Reshaping a minibinder against a DUF1853 family protein

The surface this binder covered on its target, a DUF1853 family protein, was a patchwork of loops, strands and a bit of helix. It offered prolines, aromatic rings and isoleucines, interspersed with polar and acidic side chains. All structures and outcomes here were predicted by computer, and none was measured.

Target sequence: MMESQLRFLHWILHSPSLFELKPPFAQLQPLDVSLPSALPPYQGNKRLGFLYQHLCSTLFQNTKTIDFVEEELQLKDHQRTLGAIDFMLRNTAESNYQHWEVAIKFYLLCDGLWYGPNAKDRLDKKLHHMLNHQLKMSSNEAFLATHPQYRNCSEHLLMQGRLYINPFLDQVIPQECLGYSLNALVIKGYWCFAHQWAQIPEPLYALEKHDWAVGTSEFDTPIQEPQDRFVHAQSKSGQFWFIVPDNWPHNGM

Starting binder: MLNIVFEKEEFKDYTEEELKEVREKRYENLKRFFSQVGDEKMFKLMAEALDESLEKVLKELFGR

Co-folded model of the target and the binder:
Amino acid sequence: MMESQLRFLHWILHSPSLFELKPPFAQLQPLDVSLPSALPPYQGNKRLGFLYQHLCSTLFQNTKTIDFVEEELQLKDHQRTLGAIDFMLRNTAESNYQHWEVAIKFYLLCDGLWYGPNAKDRLDKKLHHMLNHQLKMSSNEAFLATHPQYRNCSEHLLMQGRLYINPFLDQVIPQECLGYSLNALVIKGYWCFAHQWAQIPEPLYALEKHDWAVGTSEFDTPIQEPQDRFVHAQSKSGQFWFIVPDNWPHNGM
Amino acid sequence: MLNIVFEKEEFKDYTEEELKEVREKRYENLKRFFSQVGDEKMFKLMAEALDESLEKVLKELFGR
């Protein structure tokens, strides 16, 4: 729905980084964006990450001080594609190129680590990959051989989403991941195991994947019983919760 | 483990005073957790649920 995409685009523009801002971590505020009143229908891959990257492109292309946007720049070594750079931008105020990598992630704290709904997806692994592989593609000599104009571009990592904690577990909330300070402002969700369901103090309404970032204003039937699957939900007050199977994050062990 | 629900079978052999002591420990655990997060609204909501659950189990065990 076009209205849904526009709300998500506003969310991307205004949401803080998962990490405290110091290089390479970035956020989009205070970009001078001329937001359109409507967006064309998105016809690409419906996975949340692809829509997210598409809307990031839309934001960059509607920013007055960004006069160059190239996306999905392939890194090739001989005839082999080694990866793709999300964005190469130029900011007119700085007259230099900027390499941007973007990600949207939802992570739950369990046993001192941040896990995604897929338990193999961990914040520490994702962060390591973004910092040491993705952001380094623009300084790769094979890339620079065919794109010498991008030598010495600055590196920018936009990591957005939401972090979730379990109020029914006695655990300490980490201040850092891989030595980088987490932004406490993004620790805004709660989660619990299915067996803790009865302890949730408010009715919850299941979210479809496209509503994970922004939430929904349509509250029909509240969740009646925990299910043997990963459920993302929201209360009428706007509080986000995950309810997860009791064997997560070690399911399949 | 933080738990805000009192179940009758778990506490059937407790005195009323012992149940109130359990409530105080659970309340302090909630307070400590939510002080860490800075979410006063959720703390109050869970503290209310804790007391509602205690009131229910006291009624079931002691007839009030």

The binder had 64 residues, so any higher number below belongs to the target. Its N-terminal loop lay against target Phe168, Leu169 and Gln199. Its first helix brought Phe33 and Phe34 to target Pro167, the following loop hydrogen-bonded to Tyr190 through Asp39, and its second helix covered Pro201 and Trp241. At each step, a script made swaps in the current lead, the best design so far.

The first step, p.Phe33Leu with p.Ala49Ile, underperformed the starting design in silico. Phe33 had rested on target Ile165, Asn166 and Pro167, whereas leucine met Ile165 and Ile173. In the second helix, Ala49 had grazed Pro201, and isoleucine found no lasting partner. The binder shifted and Ile4 lost its backbone hydrogen bond to Gln199. New backbone bonds to Phe168 and Asp170 apparently did not compensate.

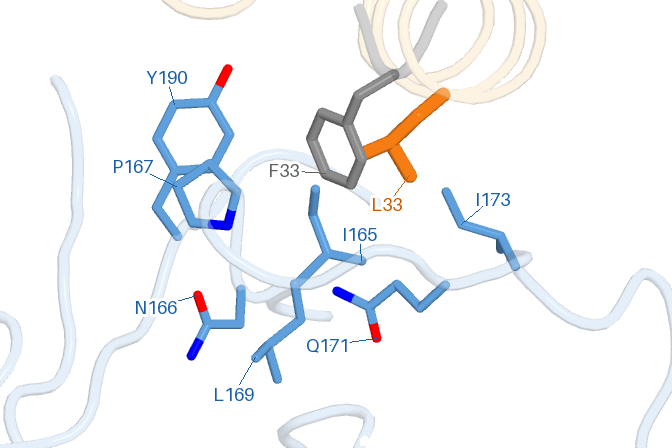
The p.Phe33Leu swap, with the old side chain gray, the new one orange, and target residues including Ile165, Pro167 and Ile173 blue. Dashes in these pictures mark polar contacts in a single prediction; only those that persist from model to model count as bonds in the text.

Next, p.Lys41Glu and p.Val57Thr were predicted to stabilize the complex, and this design became the current lead. Both sat in the second helix. Lys41 had only brushed target Ser237, and neither new residue touched the target consistently, so direct contacts did not explain the gain. Elsewhere, binder Leu2 gained a backbone hydrogen bond with Pro167 and Ala49 settled on Pro201, while Asn3, Phe33 and Phe34 gave up some packing.

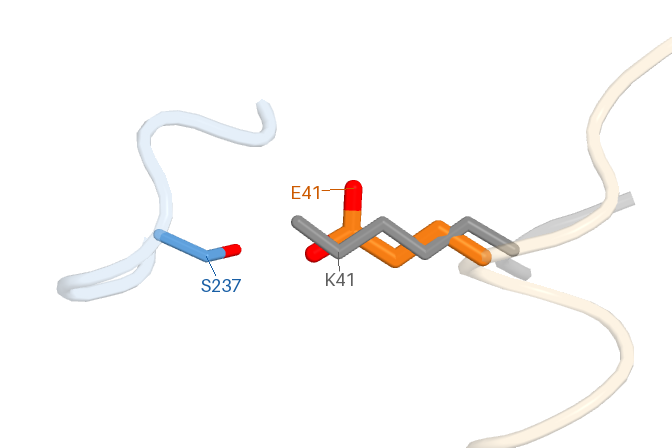
The p.Lys41Glu swap beside target Ser237.

With p.Phe33Tyr and p.Met46Glu, the design underperformed badly in silico and could not be placed reliably on the target. In the current lead, Phe33 lay against Pro167, and Met46 in the second helix nestled among Phe168, Pro201 and Trp241. Burying a carboxylate among those rings would probably be costly, though this step alone could not separate the swaps.

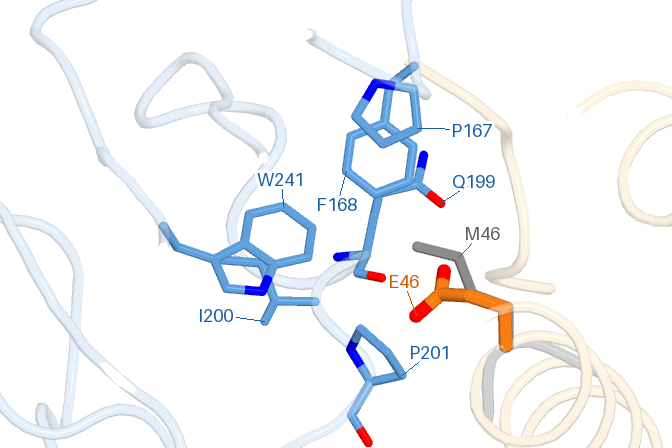
The p.Met46Glu swap laid onto the earlier pose, near target Phe168, Pro201 and Trp241.

Pairing p.Val5Tyr with p.Phe33Tyr left predicted stability about the same, and the current lead stayed. Tyr5 kept valine's contacts with target Ala198 and Gln199, and Tyr33 still met Pro167, although binder Leu2 lost its packing against Phe168. Since tyrosine at 33 was tolerated here, Glu46 looked like the main problem in the previous step.

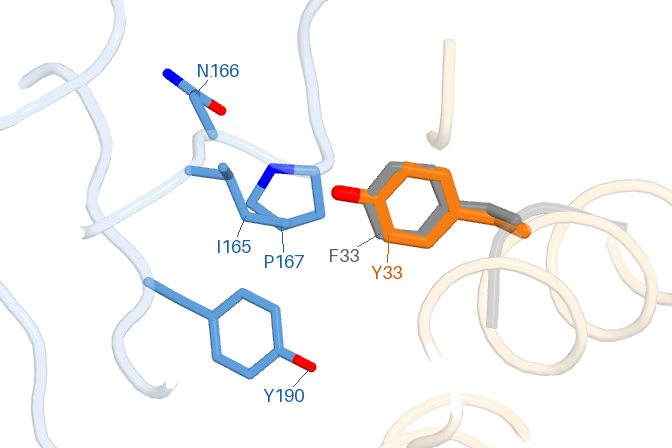
The p.Phe33Tyr swap with target Ile165, Asn166, Pro167 and Tyr190.

The second-helix swaps p.Leu45Phe and p.Ala49Leu were predicted to destabilize the complex severely. Leu45 and Ala49, a helical turn apart, had both leaned on target Pro201. Enlarging them together left no dependable binding arrangement, perhaps because the helix had little spare room over the proline.

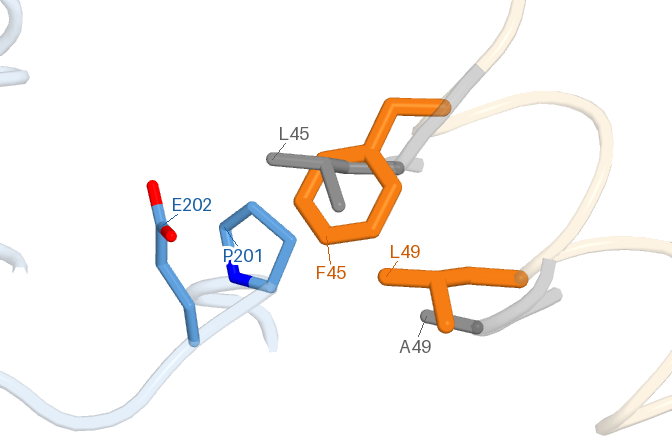
The p.Leu45Phe and p.Ala49Leu swaps by target Pro201 and Glu202.

A design carrying p.Leu2Arg and p.Met46Val underperformed in silico. Leu2 had packed against target Pro167 and Phe168, but arginine turned to Asp170, forming a salt bridge and a backbone hydrogen bond there. The shorter Val46 kept Phe168 but no longer reached Pro201 or Trp241. The new charge pair seemed a poor trade for the lost nonpolar contact.

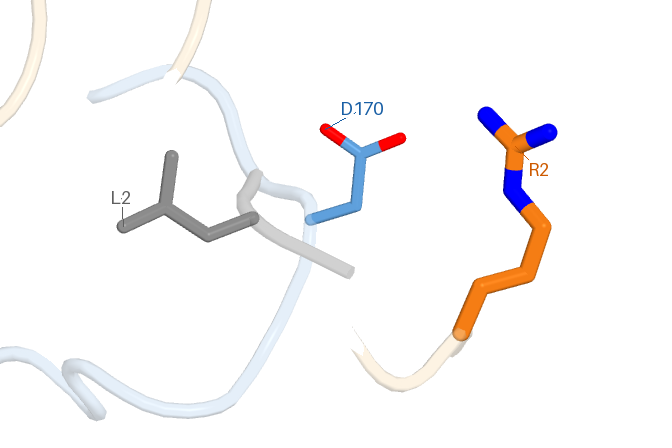
The p.Leu2Arg swap and target Asp170, with the old binder laid onto the new pose.

Combining p.Leu2Ile and p.Phe33Leu brought a large predicted destabilization. Ile2 left target Pro167 and made its backbone bond with Phe168, while Leu33 touched Ile165 and Pro167. Binder Val5, Met42 and Ala49 lost contact with Ala198, Gln239 and Pro201, respectively. That scattered loosening may have outweighed the gains, which included a salt bridge from binder Arg32 to Asp170.

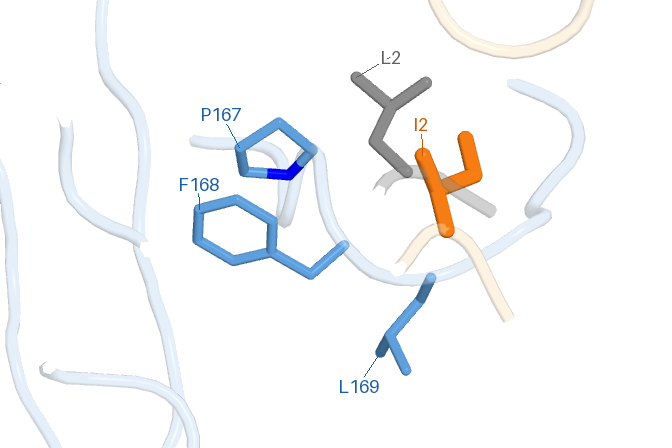
The p.Leu2Ile swap alongside target Pro167, Phe168 and Leu169.

In the N-terminal loop, p.Asn3Tyr and p.Val5Ile roughly matched the current lead in silico and were not kept. Tyr3 only skimmed target Gln199, as asparagine had. Ile5 held on to Ala198 and Gln199 and added a backbone hydrogen bond to the latter, while binder Leu2 slipped off Phe168.

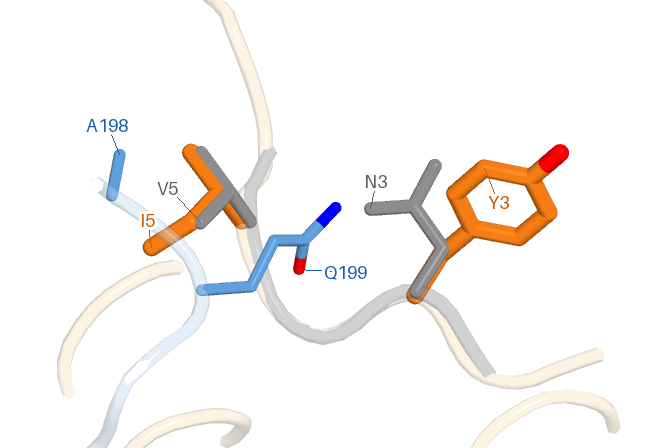
The p.Val5Ile and p.Asn3Tyr swaps near target Ala198 and Gln199.

Then came p.Met1Arg with p.Phe33Asp, which underperformed by a wide margin in silico and gave no trustworthy model of the complex. Met1 had covered target Phe168 and Leu169, and Phe33 had covered Pro167. Each swap put a charge where a nonpolar side chain had met nonpolar surface, so either could have been responsible.

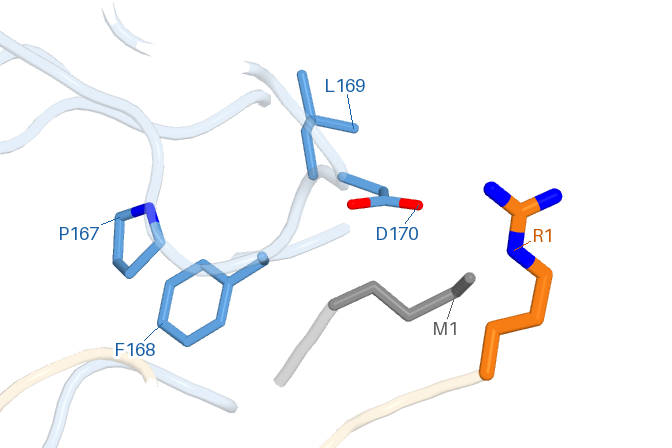
The p.Met1Arg swap laid onto the earlier pose, with target Pro167 through Asp170.

Together, p.Met1Arg and p.Ile4His were predicted to destabilize the complex. Arg1 made no lasting contact in place of methionine's. Ile4 had both packed against target Gln199 and bonded to it through the backbone, whereas histidine merely grazed Ala198. The binder moved and Leu2 came away from Pro167 and Phe168, suggesting that the loop had lost its grip.

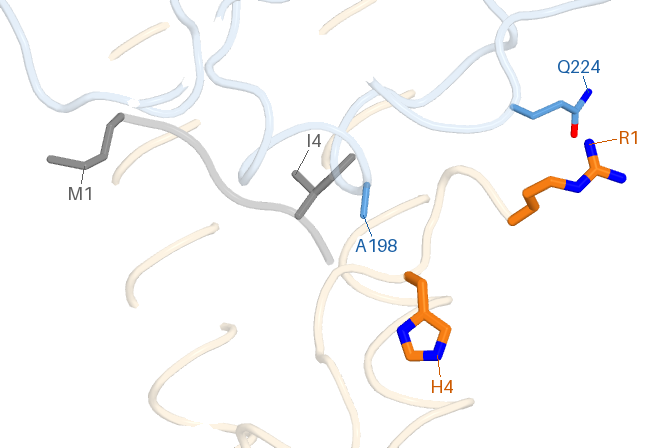
The p.Met1Arg and p.Ile4His swaps with target Ala198 and Gln224, the old binder laid onto the new pose.

The pair p.Asn3His and p.Ile4His also underperformed in silico. Unlike asparagine, His3 engaged target Ile200, Pro201 and Glu202, hydrogen-bonding to the backbone there. But His4 again gave up Gln199, the binder shifted, and Leu2 lost Pro167. The repeated pattern pointed toward histidine at 4, although that swap was never tested alone.

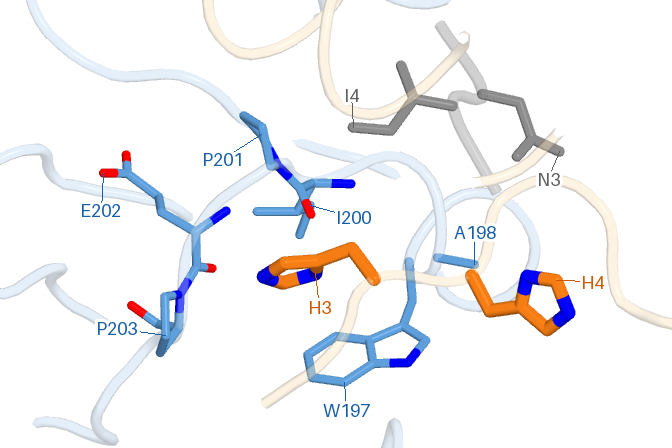
The p.Asn3His and p.Ile4His swaps near target Ala198, Ile200, Pro201 and Glu202, with the old binder laid onto the new pose.

Introducing p.Asp39Tyr and p.Ala49Trp was predicted to destabilize the complex greatly, and the binder's position became uncertain. Asp39 had hydrogen-bonded to target Tyr190, and Ala49 had sat against Pro201. Losing the carboxylate, crowding the proline with tryptophan, or both could account for this.

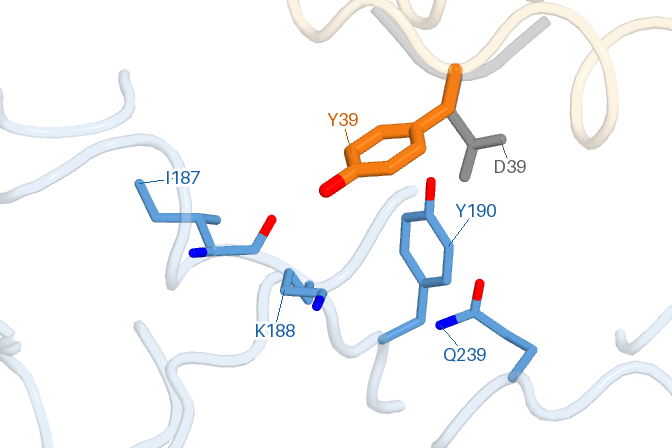
The p.Asp39Tyr swap laid onto the earlier pose, among target Ile187, Lys188, Tyr190 and Gln239.

The design with p.Leu2Tyr and p.Met46Tyr heavily underperformed in silico, with no convincing placement on the target. Leu2 and Met46 had both touched Phe168, and methionine had also reached Pro201 and Trp241. Rigid, hydroxyl-tipped rings may not have fitted where these more adaptable side chains had.

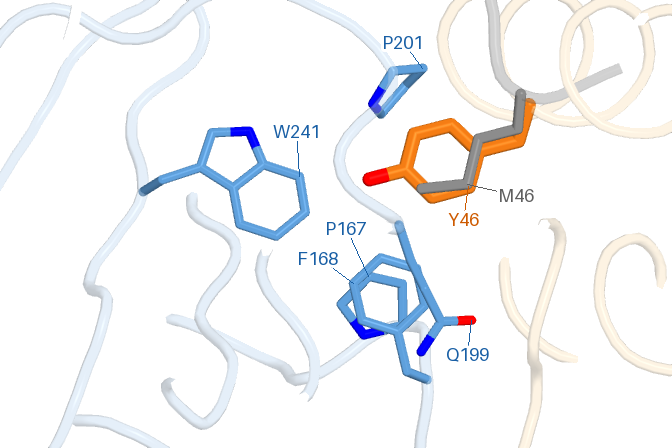
The p.Met46Tyr swap with target Phe168, Pro201 and Trp241.

For p.Leu2Met with p.Phe33Met, the prediction was a strongly destabilized complex. Both positions let go of target Pro167: Met2 bonded to the backbone of Phe168 and packed there, while Met33 moved to Ile165 and Ile173. The binder shifted, with Val5 losing Ala198 and Ala49 losing Pro201, though binder Phe34 regained Pro167. Being hydrophobic was apparently not enough without a suitable shape.

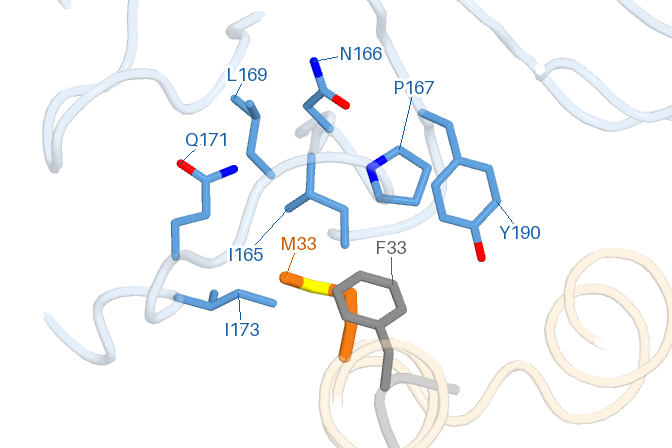
The p.Phe33Met swap near target Ile165, Pro167 and Ile173.

With p.Leu2Val and p.Leu30Ala, the design outperformed the current lead in silico and replaced it. Val2 preserved leucine's backbone bond with target Pro167 and its packing against Pro167 and Phe168. Position 30, in the first helix, had no persistent target contact before or after. The contacts did not reveal why the pair helped or which swap mattered.

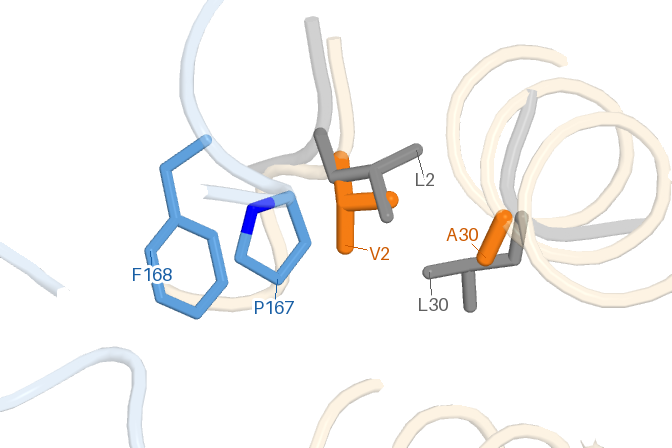
The p.Leu2Val and p.Leu30Ala swaps, shown with target Pro167 and Phe168.

That design was the best overall. Carrying p.Leu2Val, p.Leu30Ala, p.Lys41Glu and p.Val57Thr, it far outperformed the starting binder in silico, and its interface was predicted with confidence.

Final binder: MVNIVFEKEEFKDYTEEELKEVREKRYENAKRFFSQVGDEEMFKLMAEALDESLEKTLKELFGR

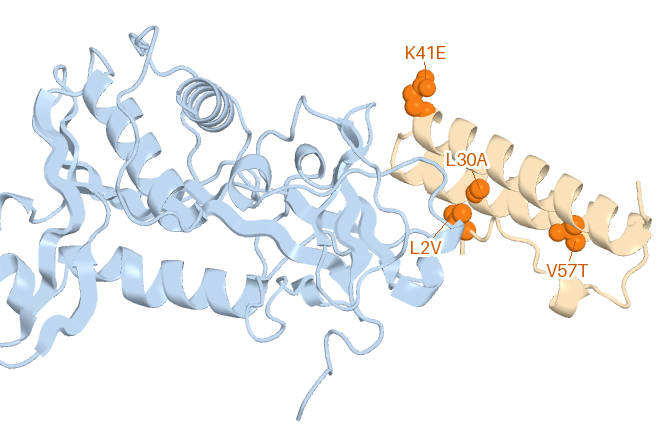
The whole final complex, with the target pale blue, the binder pale orange and the side chains that differ from the start as orange spheres.

Against this target, the predictions favored an N-terminal loop held by backbone hydrogen bonds, from position 2 to target Pro167 and from Ile4 to Gln199. Valine or leucine suited position 2, while designs with isoleucine, methionine, arginine or tyrosine there fell behind, always alongside another swap. Positions 3 and 5 accepted larger residues. In the body of the binder, the predictions favored an aromatic ring at 33 over Pro167, Phe34, Asp39 and Met42 around Tyr190, a flexible nonpolar Met46 between Phe168 and Pro201, and Leu45 with a small Ala49 over Pro201.

With the caveat that all swaps came in pairs, the predictions argued against charges at binder positions 1, 2, 33 and 46, histidine at 4, and added bulk facing Pro201. No design that gained a salt bridge to target Asp170 came out ahead. The favored designs kept the central nonpolar contacts and changed only a modest loop side chain and residues with little or no contact with the target.